# Designing a nanobody against tubulin polymerization-promoting protein family member 3

The target is tubulin polymerization-promoting protein family member 3: MAENSDITSLEDSFRKFAIYGDTKATGQEMTGKNWSKLCKDCKVNDGKAITGTDVDIVFSKVKAKSARVITYEEFTKALEELSAKRFKGKSKEEAYEAICKLVAGKEPVSAGITV

The starting nanobody, numbered sequentially along its chain: EVQLLESGGGEVQPGGSLRLSCAASGFTSGISFMSWYRQAPGKQREWVSTIVSSGGTRYAESVKGRFTISRDNAKNTLYLQMSSLRAEDTAVYYCAAHVRDDDDDDYNDDLYKEYWGQGTLVTVKP

Structure prediction before any mutation:
Amino acid sequence: MAENSDITSLEDSFRKFAIYGDTKATGQEMTGKNWSKLCKDCKVNDGKAITGTDVDIVFSKVKAKSARVITYEEFTKALEELSAKRFKGKSKEEAYEAICKLVAGKEPVSAGITV
Amino acid sequence: EVQLLESGGGEVQPGGSLRLSCAASGFTSGISFMSWYRQAPGKQREWVSTIVSSGGTRYAESVKGRFTISRDNAKNTLYLQMSSLRAEDTAVYYCAAHVRDDDDDDYNDDLYKEYWGQGTLVTVKP
């Protein structure tokens, strides 16, 4: 299926959060800090089905053993793992689509600057 | 000075049980969560189980119902009670601990420091 080509996509959202608050970031890799912020800002972490601890655990599971960051591919795996818990009762595919919709089209809005 | 020391590995027959321990020492901050991972020869590291400081537990599907993770917070010791062991459970089991680091400023943006033990071998004889 063709994706909606709005101002942000899943990959664009990944990049925007990956560089948030970090002048040295390239947008190709995301720190655990920015992963956690993405989950909070996008309501992946809803404080009910998915908590901040669940978010932190998944980061540790999908990253490389020695790494302190995740790639875009690892990020999509992390979303997929959280989706089953976040959207109980959906099929694997439907849950993944739902969690991606939470994230796509988002940017770090907690900065309080929207133009 | 920070140490994770696994013990309790050994040889066991199929259907048998073992209890792994991981003693954590030298930590000055609280450990946010601890995990067991395993790696069989020639395979990638596989997540087994996690326990969070609040007591919540998570398990890989392959071990759910057979393995029990627990933690003695007073001793900073992590346990993995393994039962109904199978040949596919043969691996080196690693303990990992994750500590939230709030002391670091701009140059260290990592949310967690990650510590690993050296592993303990579990062999389930065919």

Every structure and outcome here is computed, and none is measured.

## Mutant 1

Q: Binder Val52, in CDR2, rests against Thr53 and Ile57 on a target helix. Does predicted binding get worse or better with Val52Tyr?

A: Far worse, most likely. No reliable pose emerges, perhaps because tyrosine's ring is too bulky for this spot. The starting design remains the parent sequence, on which the next mutant is built.

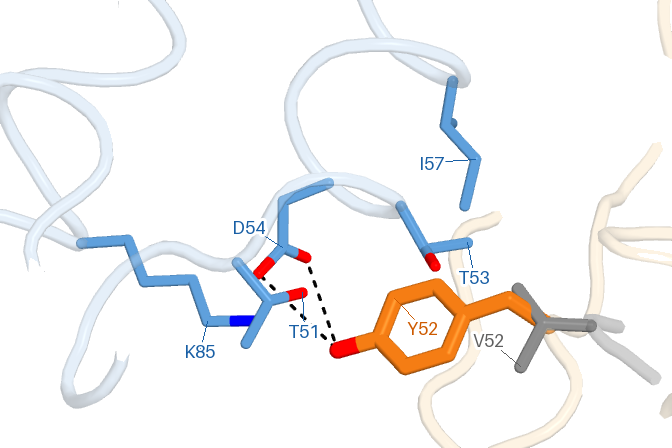
Val52Tyr, with the old side chain gray, the new one orange, and target residues including Thr53 and Ile57 blue. Here and below, any dashes link polar atoms that lie close in one sampled model; some don't hold up in repeat predictions, and the text doesn't count them.

## Mutant 2

Q: Binder Phe33 (CDR1) touches target Asp56, Ile57 and Ser60, while binder Arg58 (CDR2) forms a salt bridge with target Asp54, near target Lys85. Does Phe33Tyr+Arg58Lys give better affinity than the parent sequence has?

A: No, poorer affinity is predicted. Both substitutions are conservative, and without a trustworthy pose the contacts cannot explain the loss.

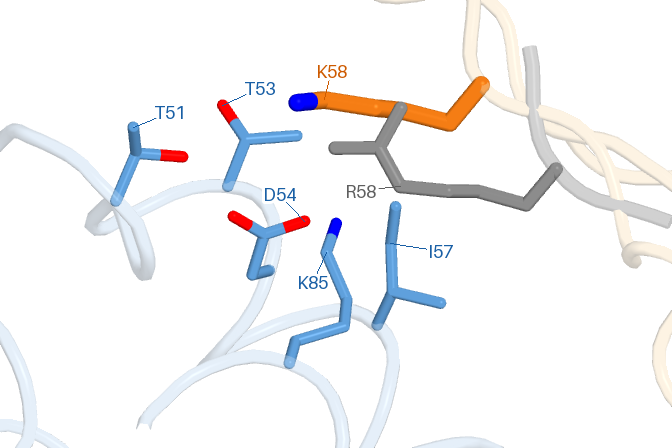
Arg58Lys near target Asp54, Ile57 and Lys85.

## Mutant 3

Q: In the binder's CDR3, Asn108 grazes target Arg68, and Tyr112 lies against target Asp56 and hydrogen-bonds to it. Does Asn108Arg+Tyr112Val improve binding, or is it a liability?

A: It greatly improves predicted binding, and this mutant becomes the parent sequence. Arg108 meets target Asp22 and makes a backbone hydrogen bond with Arg68, while Val112 still touches Asp56. Binder Asp104 and Asp106 gain backbone hydrogen bonds to target Lys33, and binder Tyr107 reaches target Tyr20, although binder Tyr37 loses its bond to target Ser60. The loop seems to settle more snugly, but neither substitution can be credited alone.

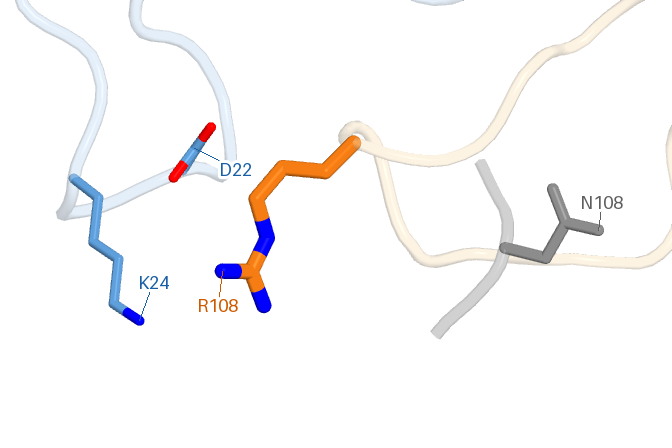
Asn108Arg near target Asp22 and Lys24, with the old binder overlaid on the new pose.

## Mutant 4

Q: Binder Arg58 and Asp110 (CDR3) form salt bridges with target Asp54 and Arg68, respectively. Should Arg58Phe+Asp110Tyr be avoided?

A: Yes, modelled binding drops. Phe58 retains contact with target Ile57, and Tyr110 leans on target Lys33, which loses its bonds to binder Asp104 and Asp106. Uncharged rings probably cannot make up for the lost charge pairs.

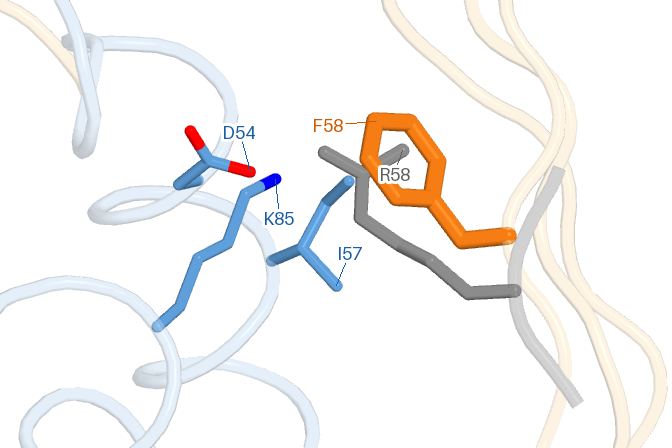
Arg58Phe beside target Asp54, Ile57 and Lys85.

## Mutant 5

Q: Binder Asp105, in CDR3, has no lasting contact with the target. Would the Asp105Asn mutant bind any differently from the parent sequence?

A: No, essentially no differently in the prediction. Asn105 finds no steady partner either, so the charge here seems unimportant. Asp105 stays.

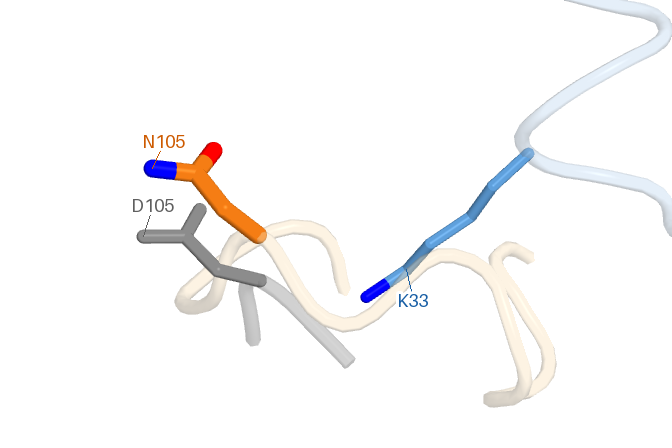
Asp105Asn with target Lys33.

## Mutant 6

Q: In the binder's CDR3, Arg100 pairs with target Asp56, and Arg108 contacts target Asp22 and Arg68. Is binding expected to get worse or better with Arg100Gly+Arg108Pro?

A: Far worse, most likely. Neither new residue holds a contact, the pose shifts, and binder Asp104 and Asp106 release target Lys33. Besides removing a salt bridge, the combination of flexible glycine and rigid proline may distort the loop.

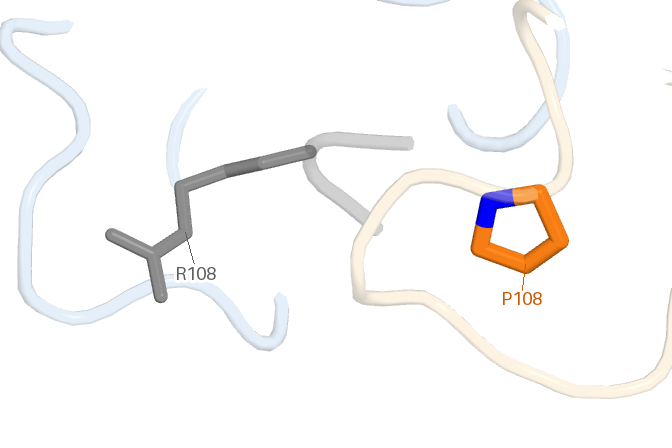
Arg108Pro, with the old binder overlaid on the new pose.

## Mutant 7

Q: Binder Glu114, late in CDR3, forms a salt bridge with Lys63 in a target loop. Does Glu114Ile give better affinity than the parent sequence has?

A: No, computed affinity is poorer. Ile114 only brushes target Ser60 and Lys63, and binder Arg45 now sits near the similarly charged target Lys65. This positive patch probably favors an acidic partner.

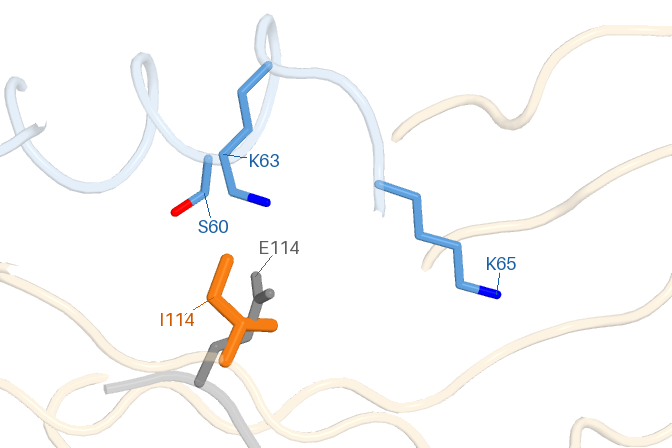
Glu114Ile among target Ser60, Lys63 and Lys65.

## Mutant 8

Q: Binder Arg108 touches target Asp22 and bonds through its backbone to target Arg68. Is Arg108Asp an improvement or a liability?

A: Neither; it is predicted to be neutral, and Arg108 stays. Asp108 just skims target Lys33, while binder Asp104 and Tyr107 lose their bonds to target Lys33 and Thr31, respectively. Tolerance of a reversed charge suggests that the arginine side chain is dispensable.

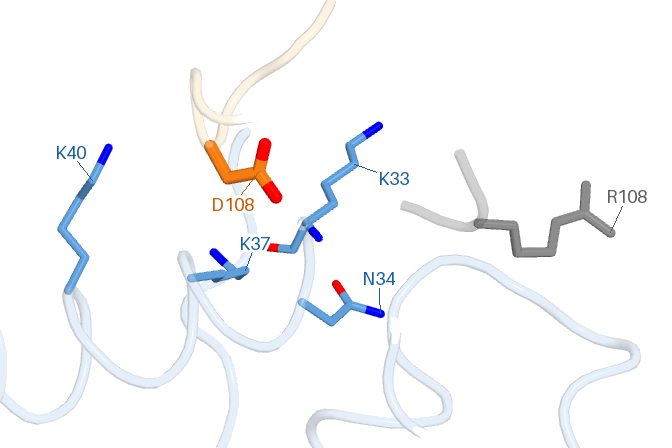
Arg108Asp near target Lys33, Asn34, Lys37 and Lys40, with the old binder overlaid on the new pose.

## Mutant 9

Q: Binder Asp110 and Glu114 pair with target Arg68 and Lys63, respectively. Should Asp110Trp+Glu114Trp be avoided?

A: Yes, predicted binding drops sharply, and the binder cannot be placed with confidence. Lost charge pairing, added bulk or both could be responsible.

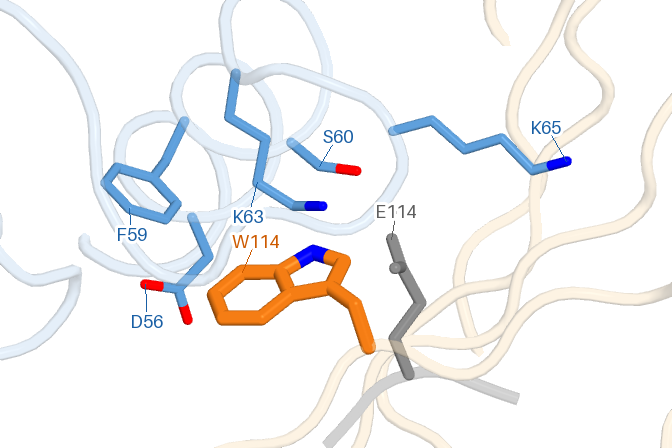
Glu114Trp near target Phe59, Ser60, Lys63 and Lys65.

## Mutant 10

Q: Binder Asp104, in CDR3, holds target Lys33 through a backbone hydrogen bond and a salt bridge. Would the Asp104Ser mutant bind any differently from the parent sequence?

A: Yes, it is expected to bind more strongly, and it becomes the parent sequence. Ser104 gives up the salt bridge but keeps the backbone bond, and binder Tyr107 gains contact with target Gly21. A small neutral residue may ease repulsion within this acidic stretch of CDR3.

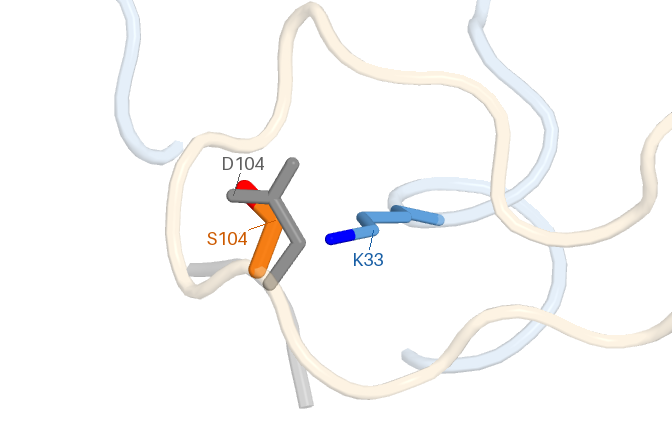
Asp104Ser beside target Lys33.

## Mutant 11

Q: Binder Arg58 pairs with target Asp54 and touches target Ile57, while binder Arg108 contacts target Asp22 and Arg68. Does modelled binding get worse or better with Arg58Tyr+Arg108Asp?

A: Worse, most likely. Tyr58 keeps only Ile57, Asp108 keeps only the backbone bond to Arg68, and binder Tyr107 loses target Gly21 and Thr31. Since Arg108Asp alone is neutral in an earlier parent sequence, the missing Asp54 salt bridge is the likelier cause.

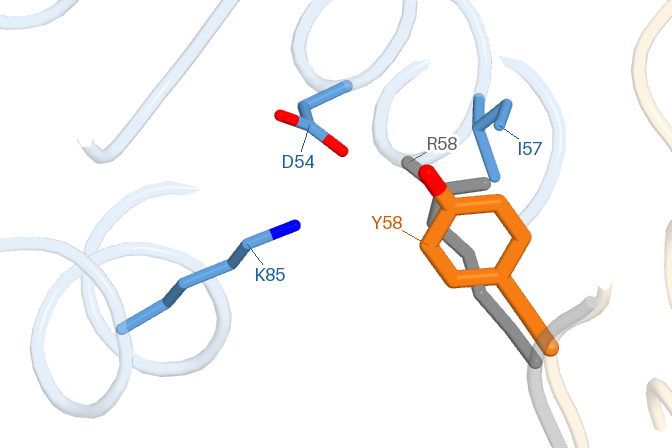
Arg58Tyr beside target Asp54, Ile57 and Lys85.

## Mutant 12

Q: Binder Glu114 forms a salt bridge with target Lys63. Does Glu114Asp give better affinity than the parent sequence has?

A: No, predicted affinity is about equal, so Glu114 stays. The shorter acid still reaches Lys63. Set beside Glu114Ile, this suggests that charge matters more here than length.

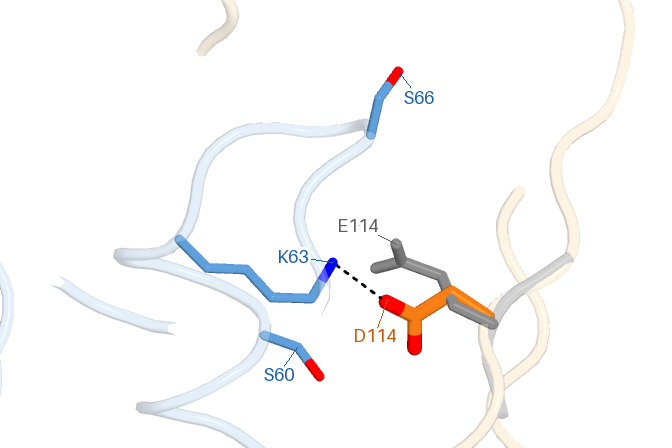
Glu114Asp among target Ser60, Lys63 and Ser66.

## Mutant 13

Q: Binder His98, early in CDR3, makes only glancing contact with Ser60 on a target helix. Does His98Tyr improve binding, or is it a liability?

A: It improves computed binding and joins the parent sequence. Tyr98 sits against Ser60, so the larger ring probably fills a gap that histidine leaves.

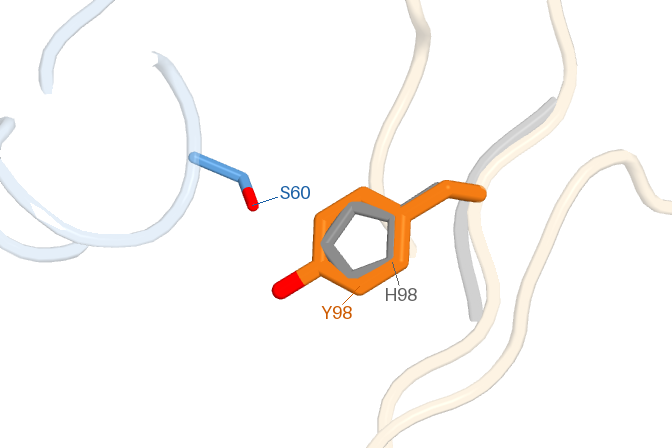
His98Tyr beside target Ser60.

## Mutant 14

Q: Binder Leu111, in CDR3, nestles against Gly32 and Lys33 on a target helix. Should Leu111Tyr be avoided?

A: Yes, binding is predicted to drop. Tyr111 keeps both contacts and adds target Ser36, but binder Asp106 loses its backbone bond to Lys33. The extra bulk may push the neighboring part of the loop out of place.

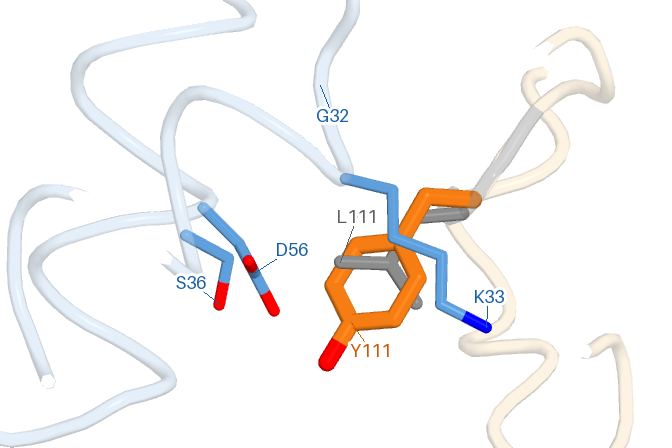
Leu111Tyr among target Gly32, Lys33, Ser36 and Asp56.

## Mutant 15

Q: Binder Asp106 makes a backbone bond to target Lys33. Binder Tyr107 makes one to target Thr31 and lies among target Tyr20, Gly21, Lys33, Asn34 and Lys37. Would the Asp106Glu+Tyr107Trp mutant bind any differently from the parent sequence?

A: Yes, more weakly in the prediction. Glu106 keeps its bond, but Trp107 loses Thr31, Asn34 and Lys37. Tryptophan may fit this niche poorly, though its effect is not isolated.

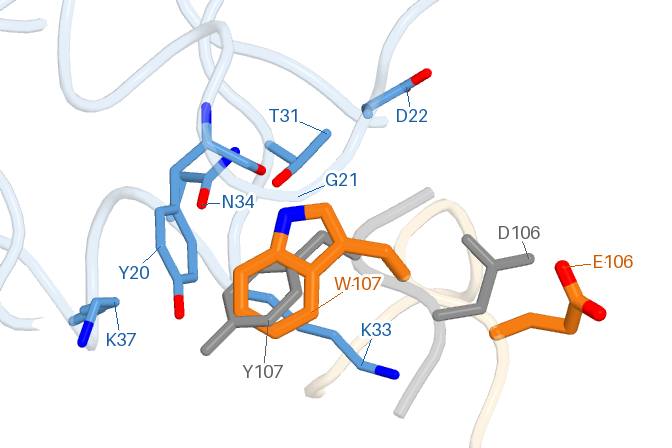
Asp106Glu+Tyr107Trp with target residues including Tyr20, Thr31, Lys33, Asn34 and Lys37.

## Mutant 16

Q: Binder Ser104 bonds through its backbone to target Lys33. Does predicted binding get worse or better with Ser104Tyr?

A: Worse, most likely. Tyr104 hardly reaches Lys33, and binder Tyr107 loses target Gly21. Both aspartate and serine allow the backbone bond, so the loop probably needs a small residue here.

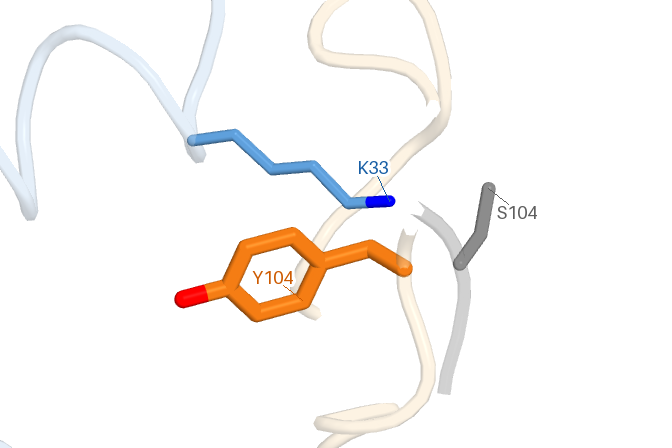
Ser104Tyr with target Lys33.

## Mutant 17

Q: Binder Tyr107 fills the niche around target Tyr20 and Lys33, and binder Glu114 pairs with target Lys63. Does Tyr107Glu+Glu114Leu give better affinity than the parent sequence has?

A: No, modelled affinity is far poorer. Glu107 merely grazes target Gly21, and Leu114 touches Lys63 without a salt bridge. Binder Phe33 loses target Ser60, and binder Ser104 loses its bond to Lys33. Removing the ring and the charge probably loosens separate anchors at once.

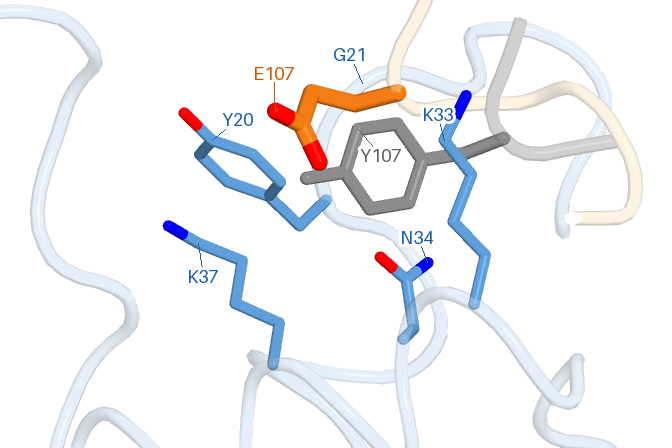
Tyr107Glu with target Tyr20, Gly21, Lys33, Asn34 and Lys37.

## Mutant 18

Q: Binder Arg100 forms a salt bridge with target Asp56, and binder Tyr107 lies against target Tyr20, Lys33, Lys37 and their neighbors. Does Arg100His+Tyr107Lys improve binding, or is it a liability?

A: It is a severe predicted liability. His100 scarcely meets Asp56, and Lys107 has no steady partner. Binder Ser104 and Asp106 release Lys33, and binder Arg108 leaves target Asp22. Short, mostly neutral histidine is probably a poor stand-in for arginine, and the target's lysines may repel Lys107.

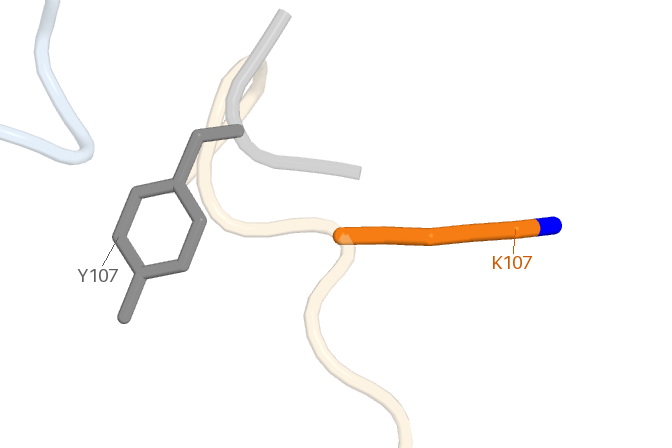
Tyr107Lys, with the old binder overlaid on the new pose.

## What the target wants from a binder

The best design carries His98Tyr+Asp104Ser+Asn108Arg+Tyr112Val. Its interface is modelled with confidence, and its predicted binding is far better than the starting design's.

Its sequence is: EVQLLESGGGEVQPGGSLRLSCAASGFTSGISFMSWYRQAPGKQREWVSTIVSSGGTRYAESVKGRFTISRDNAKNTLYLQMSSLRAEDTAVYYCAAYVRDDDSDDYRDDLVKEYWGQGTLVTVKP

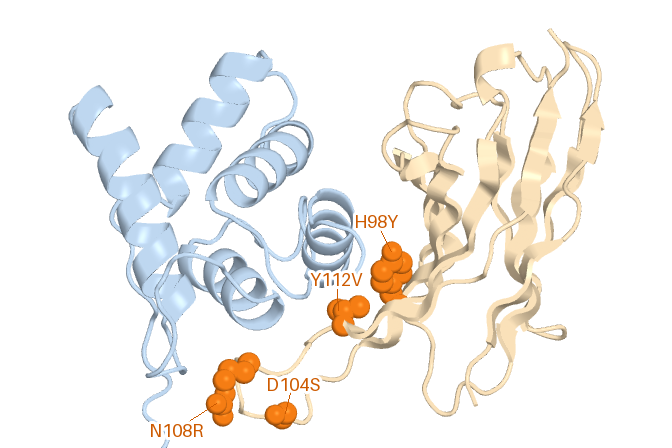
The final complex, with the target pale blue, the binder pale orange and the side chains that differ from the start as orange spheres.

The predictions favor a CDR3 that lies closely around target Lys33, with backbone bonds from binder positions 104 and 106 and tyrosine at 107. On the binder, they prefer small, neutral serine at 104, leucine over tyrosine at 111, and tyrosine at 98 against target Ser60. The largest gain comes from binder Arg108 and Val112 together, though position 108 also tolerates aspartate.

They also favor complementary charges, most clearly an acid of either length at binder position 114, facing target Lys63. Binder Arg58, Arg100 and Asp110 appear worth keeping opposite target Asp54, Asp56 and Arg68, although the evidence for them, as for binder Tyr107, comes only from combined substitutions. Binder Phe33 and the compact Val52 cover the target helix running from Thr53 to Ser60.

The predictions disfavor bulky tyrosine at binder positions 52, 104 and 111, glycine at 100 combined with proline at 108, and trading the interface's salt bridges for hydrophobic side chains.